Student: How does a binder cover a mostly helical patch of aromatic and aliphatic side chains while accommodating the glutamates and glutamines beside it? The target is a cyclic nucleotide-binding domain-containing protein from Comamonadaceae.

Its sequence is: MQFLNQIPVGEPISVSRGQSLLVAGGVGPVWRVTQGVFKLERQGQDGPILVQLAQAGDLIGVESLCAEPYAFTAVALVAAQALPLAASQDLDRYTTMTQGFMQQQRQTCDMHRLRTGTIVQRLAYLLTVLGKQADGRVLPVQRKELPTLKEMARVVDSTFETVCRELNTLLPERKQPRLRVPSVWAVGQPFAMAA

The starting minibinder, 89 residues long, is: GDADMRFLAEVLPAIIANLQSPASQDPITRINDKMAAFLLPFYRRLHEQVKRAKGGRLNPVERRVERLLDEAEAALVPRQPANARLAAQ

Structure prediction before any mutation:
């Protein structure tokens, strides 16, 4: 009974990094994140306030089943996909709301872990959130799949400079050949170990 | 069934914790209060179906779910002047 029938209403939508899936005050269906991560934001006096992250497998907009407008704007933190759901029967509504409660405990814990501990610990945890798949596996994340450094800093409550430094420890930007390496190909020459 | 009751034993504490948090105009709290008002009658009906089928002879998990439902329903009452109308539908 608990896993029933989140029936799609249409095709998945792809949402580019920084674009909105839905806007606070809007009306529409419940969405399931199928790939990537969304920020759930509300408007504060000094710009948007990050409330929670919705990872792959999570629902967004469950309040619509209570006849409420969307409480938050959902913005893709990375390139993402979402699938609109039909919840037209009472059983589907109950199952969807129940998942909403279940995921909220984890989402609250995620925000705590992203905002406490060392910056390296916070970034490492963010990488696991970004790598989460809808089937529950956690895959490695490549640099090209990350949020901007400014967005990462906002998520982990740090500065651009600190994130840049600590992220390079976890995910070096790229490996480039050292231009001084080829001296070892010279035949008969003693090799200098300083290089 | 048994899977449903074990599942409710996990979900109901989360609902109770939300209902016992300080009352707030915060959108998450407001939405959670509304969802709880919608879900608790359904969860009670599921439990009552199990209780009726077993002639009232509940196992320890089913008894725990009964207590949790009692607690959640009691916690909802002070949160819900407007939701009394929704529950009556």
């Amino acid at each position: 009974m608990q896993f029933l029938n989140q029936i799609p209403v249409g095709e998945p939508i792809s949402v580019s990094r920084g674009q909105s899936l839905l806007v606070a005050g809007g009306v529409g269906p419940v969405w399931r994140v199928t790939q990537g991560v969304f920020k759930l934001e509300r408007q504060g006096q000094d710009g948007p306030i990050l409330v929670q992250l919705a990872q792959a497998g999570d629902l967004i907009g469950v309040e619509s089943l209570c006849a409420e407008p969307y409480a938050f704007t959902a913005v893709a933190l990375v390139a993402a996909q979402a699938l609109p759901l039909a919840a037209s029967q009472d059983l589907d509504r109950y199952t969807t709301m129940t998942q909403g409660f279940m995921q909220q405990q984890r989402q609250t814990c995620d925000m705590h872990r992203l905002r406490t501990g060392t910056i390296v610990q916070r970034l490492a945890y963010l990488l696991t959130v970004l790598g989460k798949q809808a089937d529950g596996r956690v895959l490695p994340v490549q640099r090209k799949e990350l949020p901007t450094l400014k967005e990462m800093a906002r998520v982990v409550d740090s500065t651009f400079e600190t994130v840049c430094r600590e992220l390079n420890t976890l995910l070096p930007e790229r490996k480039q050949p050292r231009l001084r390496v080829p001296s070892v190909w010279a035949v008969g020459q003693p090799f200098a170990m300083a290089a | 069934g048994d899977a449903d009751m074990r599942f409710l034993a996990e979900v109901l504490p989360a609902i109770i914790a939300n209902l016992q948090s300080p009352a707030s105009q915060d959108p998450i709290t407001r939405i959670n209060d509304k969802m709880a008002a919608f879900l608790l009658p359904f969860y009670r009906r599921l439990h009552e179906q199990v209780k009726r089928a077993k002639g009232g002879r509940l196992n320890p998990v089913e008894r725990r779910v009964e207590r949790l439902l009692d607690e959640a329903e009691a916690a909802l009452v002070p949160r819900q002047p407007a939701n009394a109308r929704l529950a009556a539908q």

Tutor: The binder meets that patch with two helices. The first lies against target T98, F101, M102 and Q105, while the second runs from target F72 past E68 to M97 and Y94. All structures and outcomes here are computed predictions, untested by experiment.

Student: What does N32D/F42E do to the starting binder?

Tutor: It makes a far poorer predicted binder, with no reliable pose. Binder N32 originally touches target F101 and hydrogen-bonds to Q104, and binder F42 rests on target Y94. Carboxylates may be costly beside those rings, but the two effects cannot be separated.

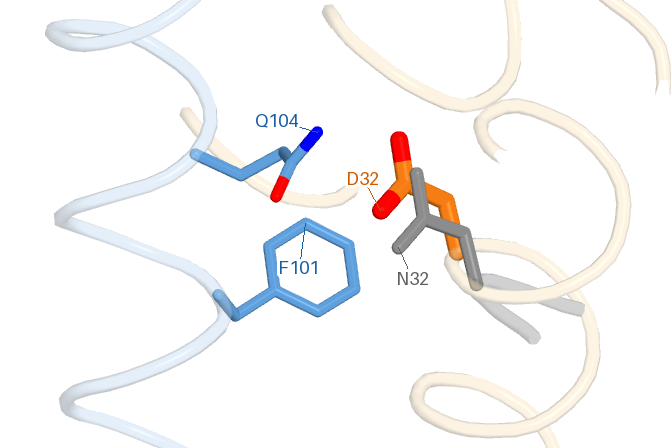
N32D is shown near target F101 and Q104, with the old side chain gray, the new one orange and target residues blue. Dashes in these pictures mark polar contacts in a single prediction; a bond that most other predictions lack is treated as absent in the text.

Student: What about M35L/L39Y?

Tutor: The calculation strongly disfavors it and cannot place the binder confidently. Binder M35 sits among target V62, C66, M97 and F101, and binder L39 against target Y94, M97 and F101. Tyrosine might crowd this hydrophobic surface, though the pair isolates neither mutation. The start remains the running best.

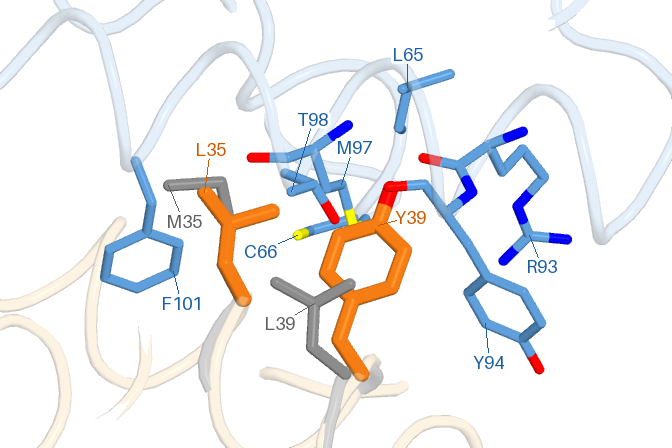
M35L/L39Y is laid onto the earlier pose near target C66, Y94, M97 and F101.

Student: How does I28T/F38L fare?

Tutor: It is predicted to boost binding and becomes the running best. Binder I28 contacts target V51, Q52 and F72, whereas threonine only grazes F72. Leucine at binder position 38 keeps target M97 but gives up R93. These reduced contacts do not explain the gain.

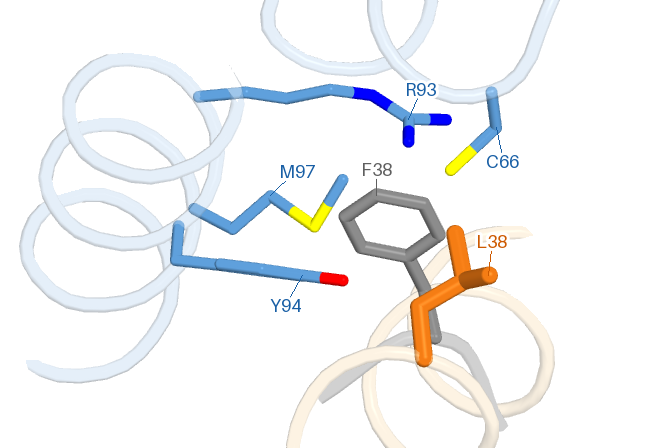
F38L is shown with target C66, R93, Y94 and M97.

Student: And adding I15M/N32Q to that?

Tutor: This candidate is a better predicted binder, so both mutations carry forward. Binder M15 lies on target F101, as isoleucine does. Binder Q32 still touches target F101 and Q104, without asparagine's hydrogen bond. Among other shifts, binder N18 gains a hydrogen bond to target Q105, and binder L39 leaves target F101. The longer, flexible side chains may settle better around that ring.

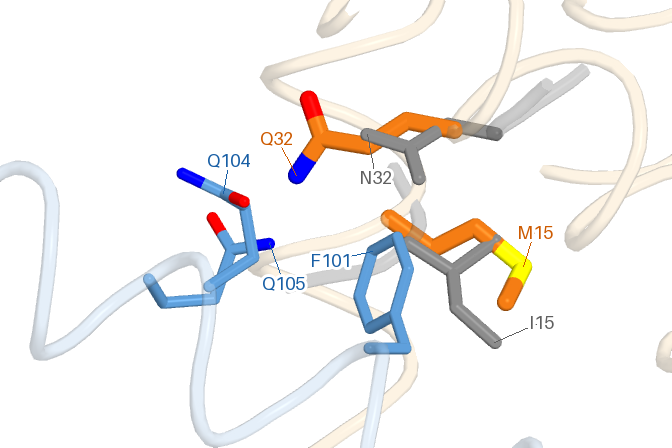
I15M/N32Q is shown with target F101, Q104 and Q105.

Student: What happens with V11M/I31K?

Tutor: Predicted binding diminishes sharply, and no dependable pose emerges. In the running best, binder V11 touches target M102, and binder I31 lies against target E63 and E68. Lysine looks complementary to those acids, but the position may need nonpolar packing instead. The larger methionine could also be responsible.

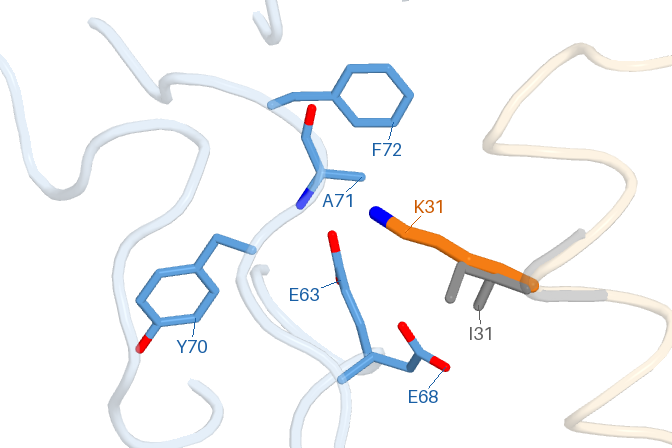
I31K is laid onto the earlier pose near target E63, E68 and F72.

Student: How about Q32L/M35Y?

Tutor: It is heavily disfavored by the calculation. Binder L32 keeps target F101 and Q104 as neighbors, while binder Y35 reaches target V62 and C66, retains F101 and loses M97. The hydrogen bond from binder N18 to target Q105 also disappears. A rigid ring may shift the packing, or the lost amide may matter.

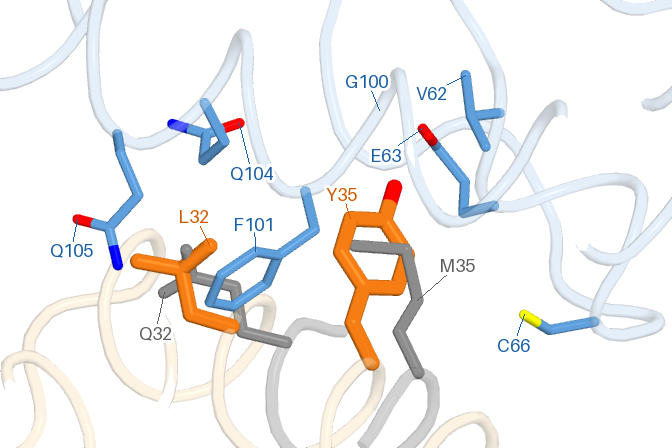
Q32L/M35Y is shown with target V62, C66, F101 and Q104.

Student: What comes of E10L/M15Q?

Tutor: The result is a much poorer predicted binder whose placement is uncertain. Binder E10 only brushes target M102, whereas binder M15 rests on target F101. A polar amide may cover that ring less well, although removing the glutamate could contribute.

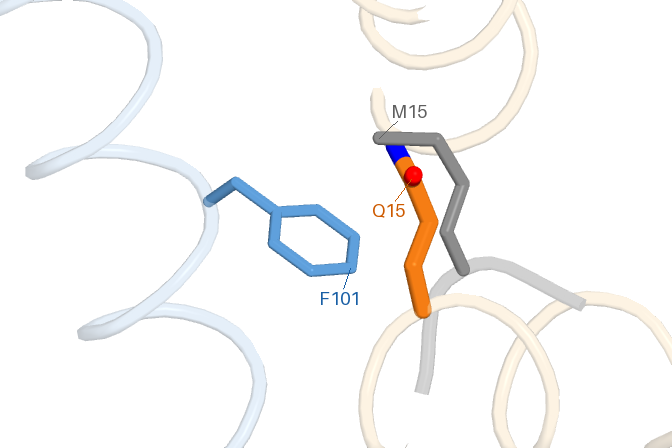
M15Q is shown beside target F101.

Student: And T28N/Q32Y?

Tutor: That pair is predicted to diminish binding. Binder T28 simply touches target Q104, while asparagine hydrogen-bonds to target Q52 and Q104. Binder Y32 stays on target F101 and adds hydrogen bonds to Q104 and the G100 backbone. The contacts leave the loss unexplained, but new hydrogen bonds need not repay the cost of taking polar groups out of water.

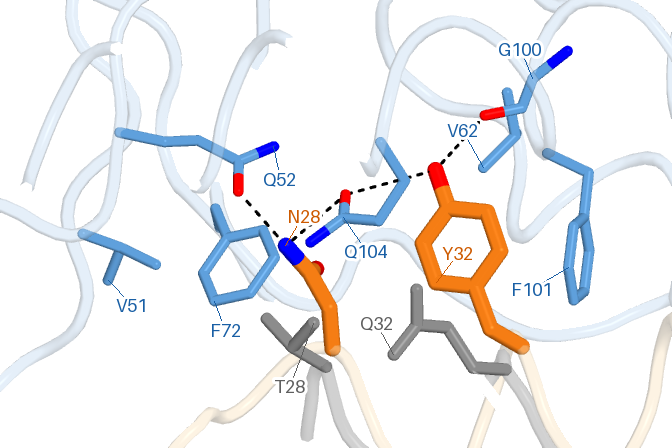
T28N/Q32Y is shown with target Q52, F72, G100, F101 and Q104.

Student: Where does F7M/M15Y land?

Tutor: The calculation disfavors it by a wide margin. Binder F7 leans on target T98, which methionine scarcely reaches. Binder Y15 still meets target F101, but binder Q32 loses target Q104. Either thinner packing at position 7 or extra bulk at 15 could be the cause.

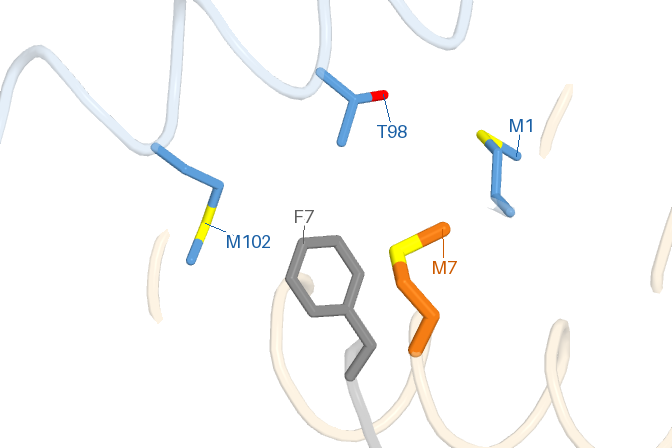
F7M is shown with target M1, T98 and M102.

Student: What does M15A/K34Y do?

Tutor: It is predicted to diminish binding greatly, leaving no trustworthy pose. Alanine removes most of the side chain covering target F101. Binder K34 lies along target C66 and forms a salt bridge with E68, which tyrosine cannot replace. Both losses plausibly matter.

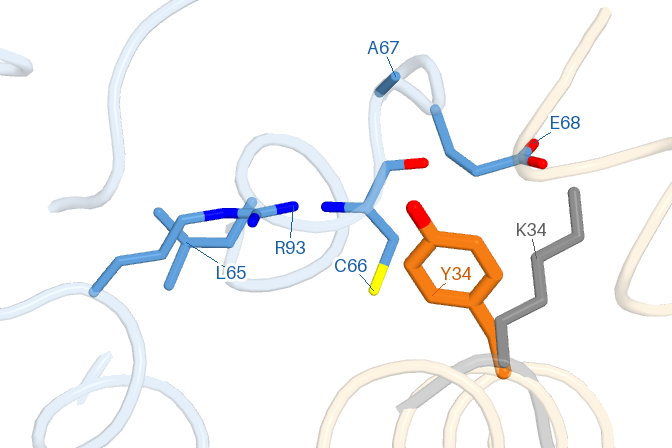
K34Y is laid onto the earlier pose near target C66, E68 and R93.

Student: What about P27F/I31Y?

Tutor: This is a far poorer predicted binder. Binder F27 adds target R42 and V51 to proline's contact with F72. Binder Y31 trades packing against target E63 and E68 for a hydrogen bond to E63 and contacts with A71, F72 and Q104. Meanwhile, binder R30 loses its salt bridge to target E68, suggesting that the rings displace useful interactions.

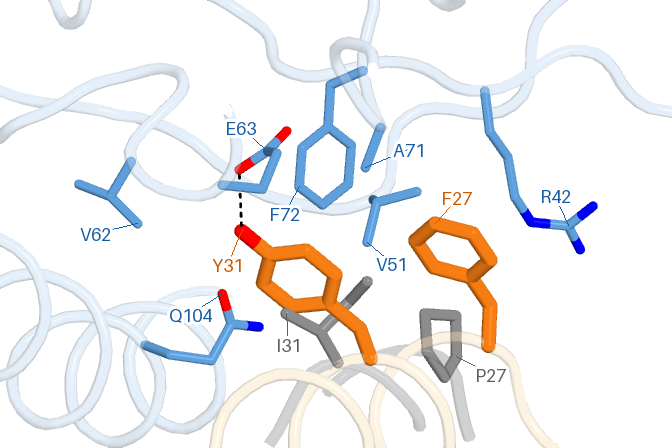
P27F/I31Y is shown near target R42, V51, E63 and F72, with the old binder laid onto the new pose.

Student: How does N18H fare?

Tutor: It is favored by the calculation and joins the running best. Binder position 18 exchanges a hydrogen bond to target Q105 for packing against F101, and binder Q32 gains a hydrogen bond to the target F101 backbone. This single mutation earns the credit, perhaps because its ring helps enclose the phenylalanine.

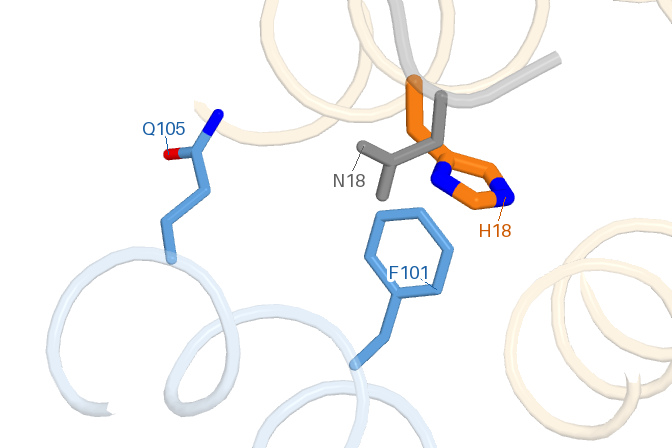
N18H is shown with target F101 and Q105.

Student: And F42H?

Tutor: Predicted binding is about the same, so the running best keeps F42. That ring touches target L91 and Y94, while histidine retains only Y94. The L91 contact therefore seems dispensable.

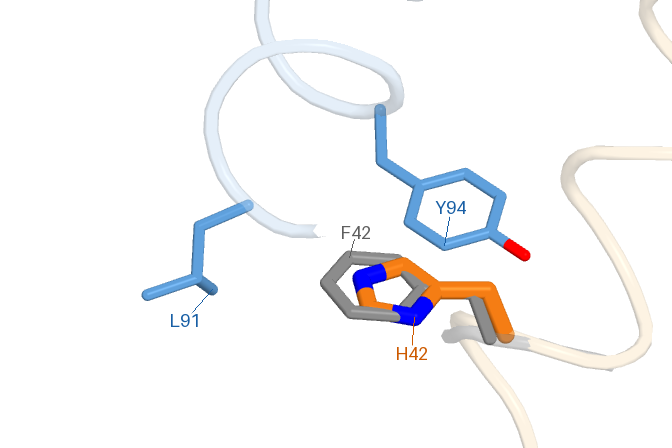
F42H is shown with target L91 and Y94.

Student: What happens with R45L?

Tutor: The calculation has no clear preference, and R45 stays. Binder R45 only skims target Y94, and leucine makes no lasting contact, as fits a position at the rim of the interface.

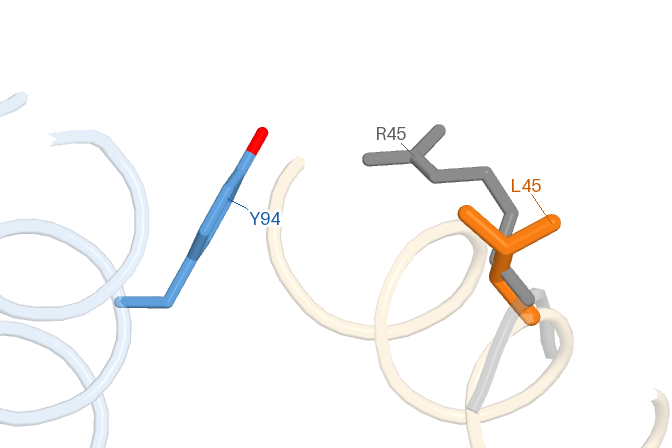
R45L is shown near target Y94.

Student: How about F7Y/I31M?

Tutor: It is a comparable predicted binder and is not carried forward. Binder Y7 keeps target T98 and adds F3, while binder M31 keeps target E63 and swaps E68 for C66. Binder A14 also gains a backbone hydrogen bond to target Q105. Retaining a ring at 7 and a nonpolar chain at 31 may preserve the fit, though opposing effects could cancel.

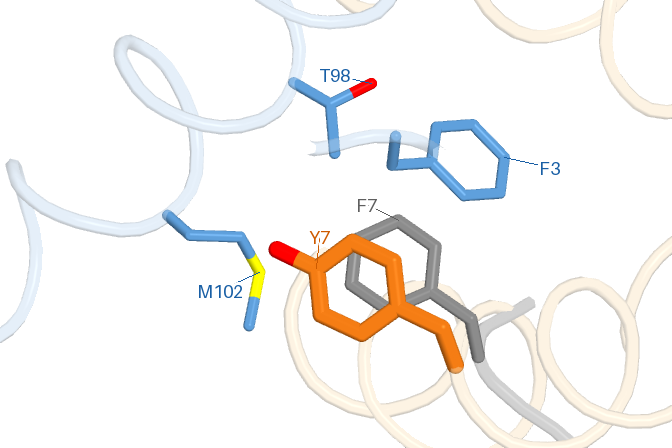
F7Y is shown with target F3, T98 and M102.

Student: What does M35L/F42V do?

Tutor: It leaves predicted binding essentially unchanged, and the running best stands. Binder L35 keeps methionine's contacts with target V62, M97 and F101 and adds C66. Binder V42 holds target Y94 but loses L91. This points toward L39Y as the problem in M35L/L39Y, although the surrounding sequence differs.

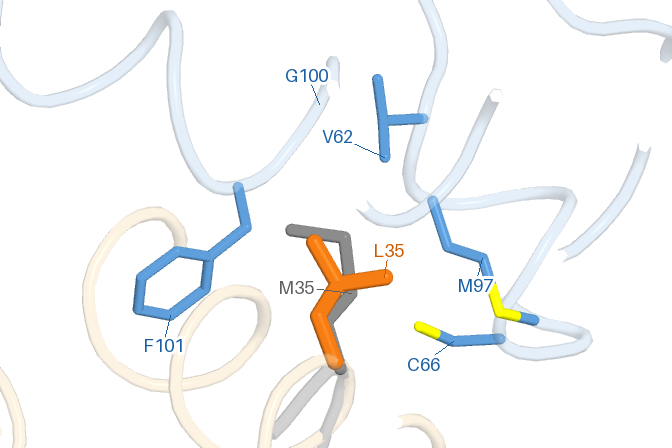
M35L is shown with target V62, C66, M97 and F101.

Student: Which design is best overall?

Tutor: The one carrying I15M/N18H/I28T/N32Q/F38L, a far better predicted binder than the start, with a confidently modelled interface.

Its sequence is: GDADMRFLAEVLPAMIAHLQSPASQDPTTRIQDKMAALLLPFYRRLHEQVKRAKGGRLNPVERRVERLLDEAEAALVPRQPANARLAAQ

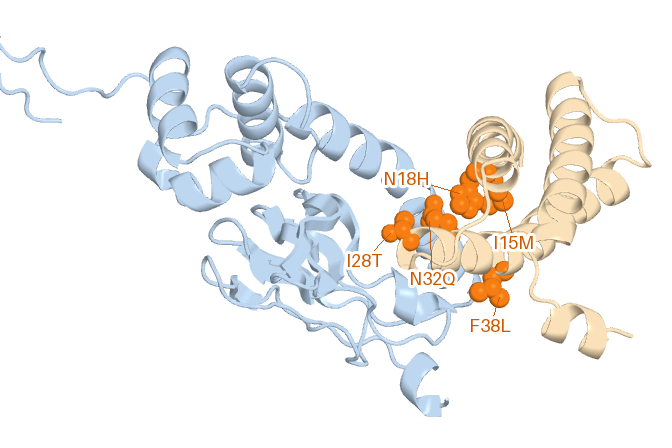
The whole final complex is shown with the target pale blue, the binder pale orange and side chains that differ from the start as orange spheres.

Student: So what does this target want from a binder?

Tutor: The predictions favor surrounding target F101 with binder methionine at 15, histidine at 18, glutamine at 32 and methionine or leucine at 35. Only the histidine's benefit is isolated; the rest is inferred from paired mutations. Favored designs also place binder L38 and L39 against target M97, a ring at binder position 7 against target T98, a small threonine at 28 and a nonpolar chain at 31. Binder R30 and K34 supply positive charges for target E68, while binder positions 42 and 45 tolerate some variation.

The calculation disfavors candidates with tyrosine at binder positions 15, 31, 32, 34, 35 or 39, alanine or glutamine at 15, lysine at 31, leucine at 32, or acids at 32 and 42, though each of these comes as part of a pair. Overall, the predictions favor moderately sized side chains over the hydrophobic patch and intact salt bridges beside it, and extra contacts alone are no sign of improvement.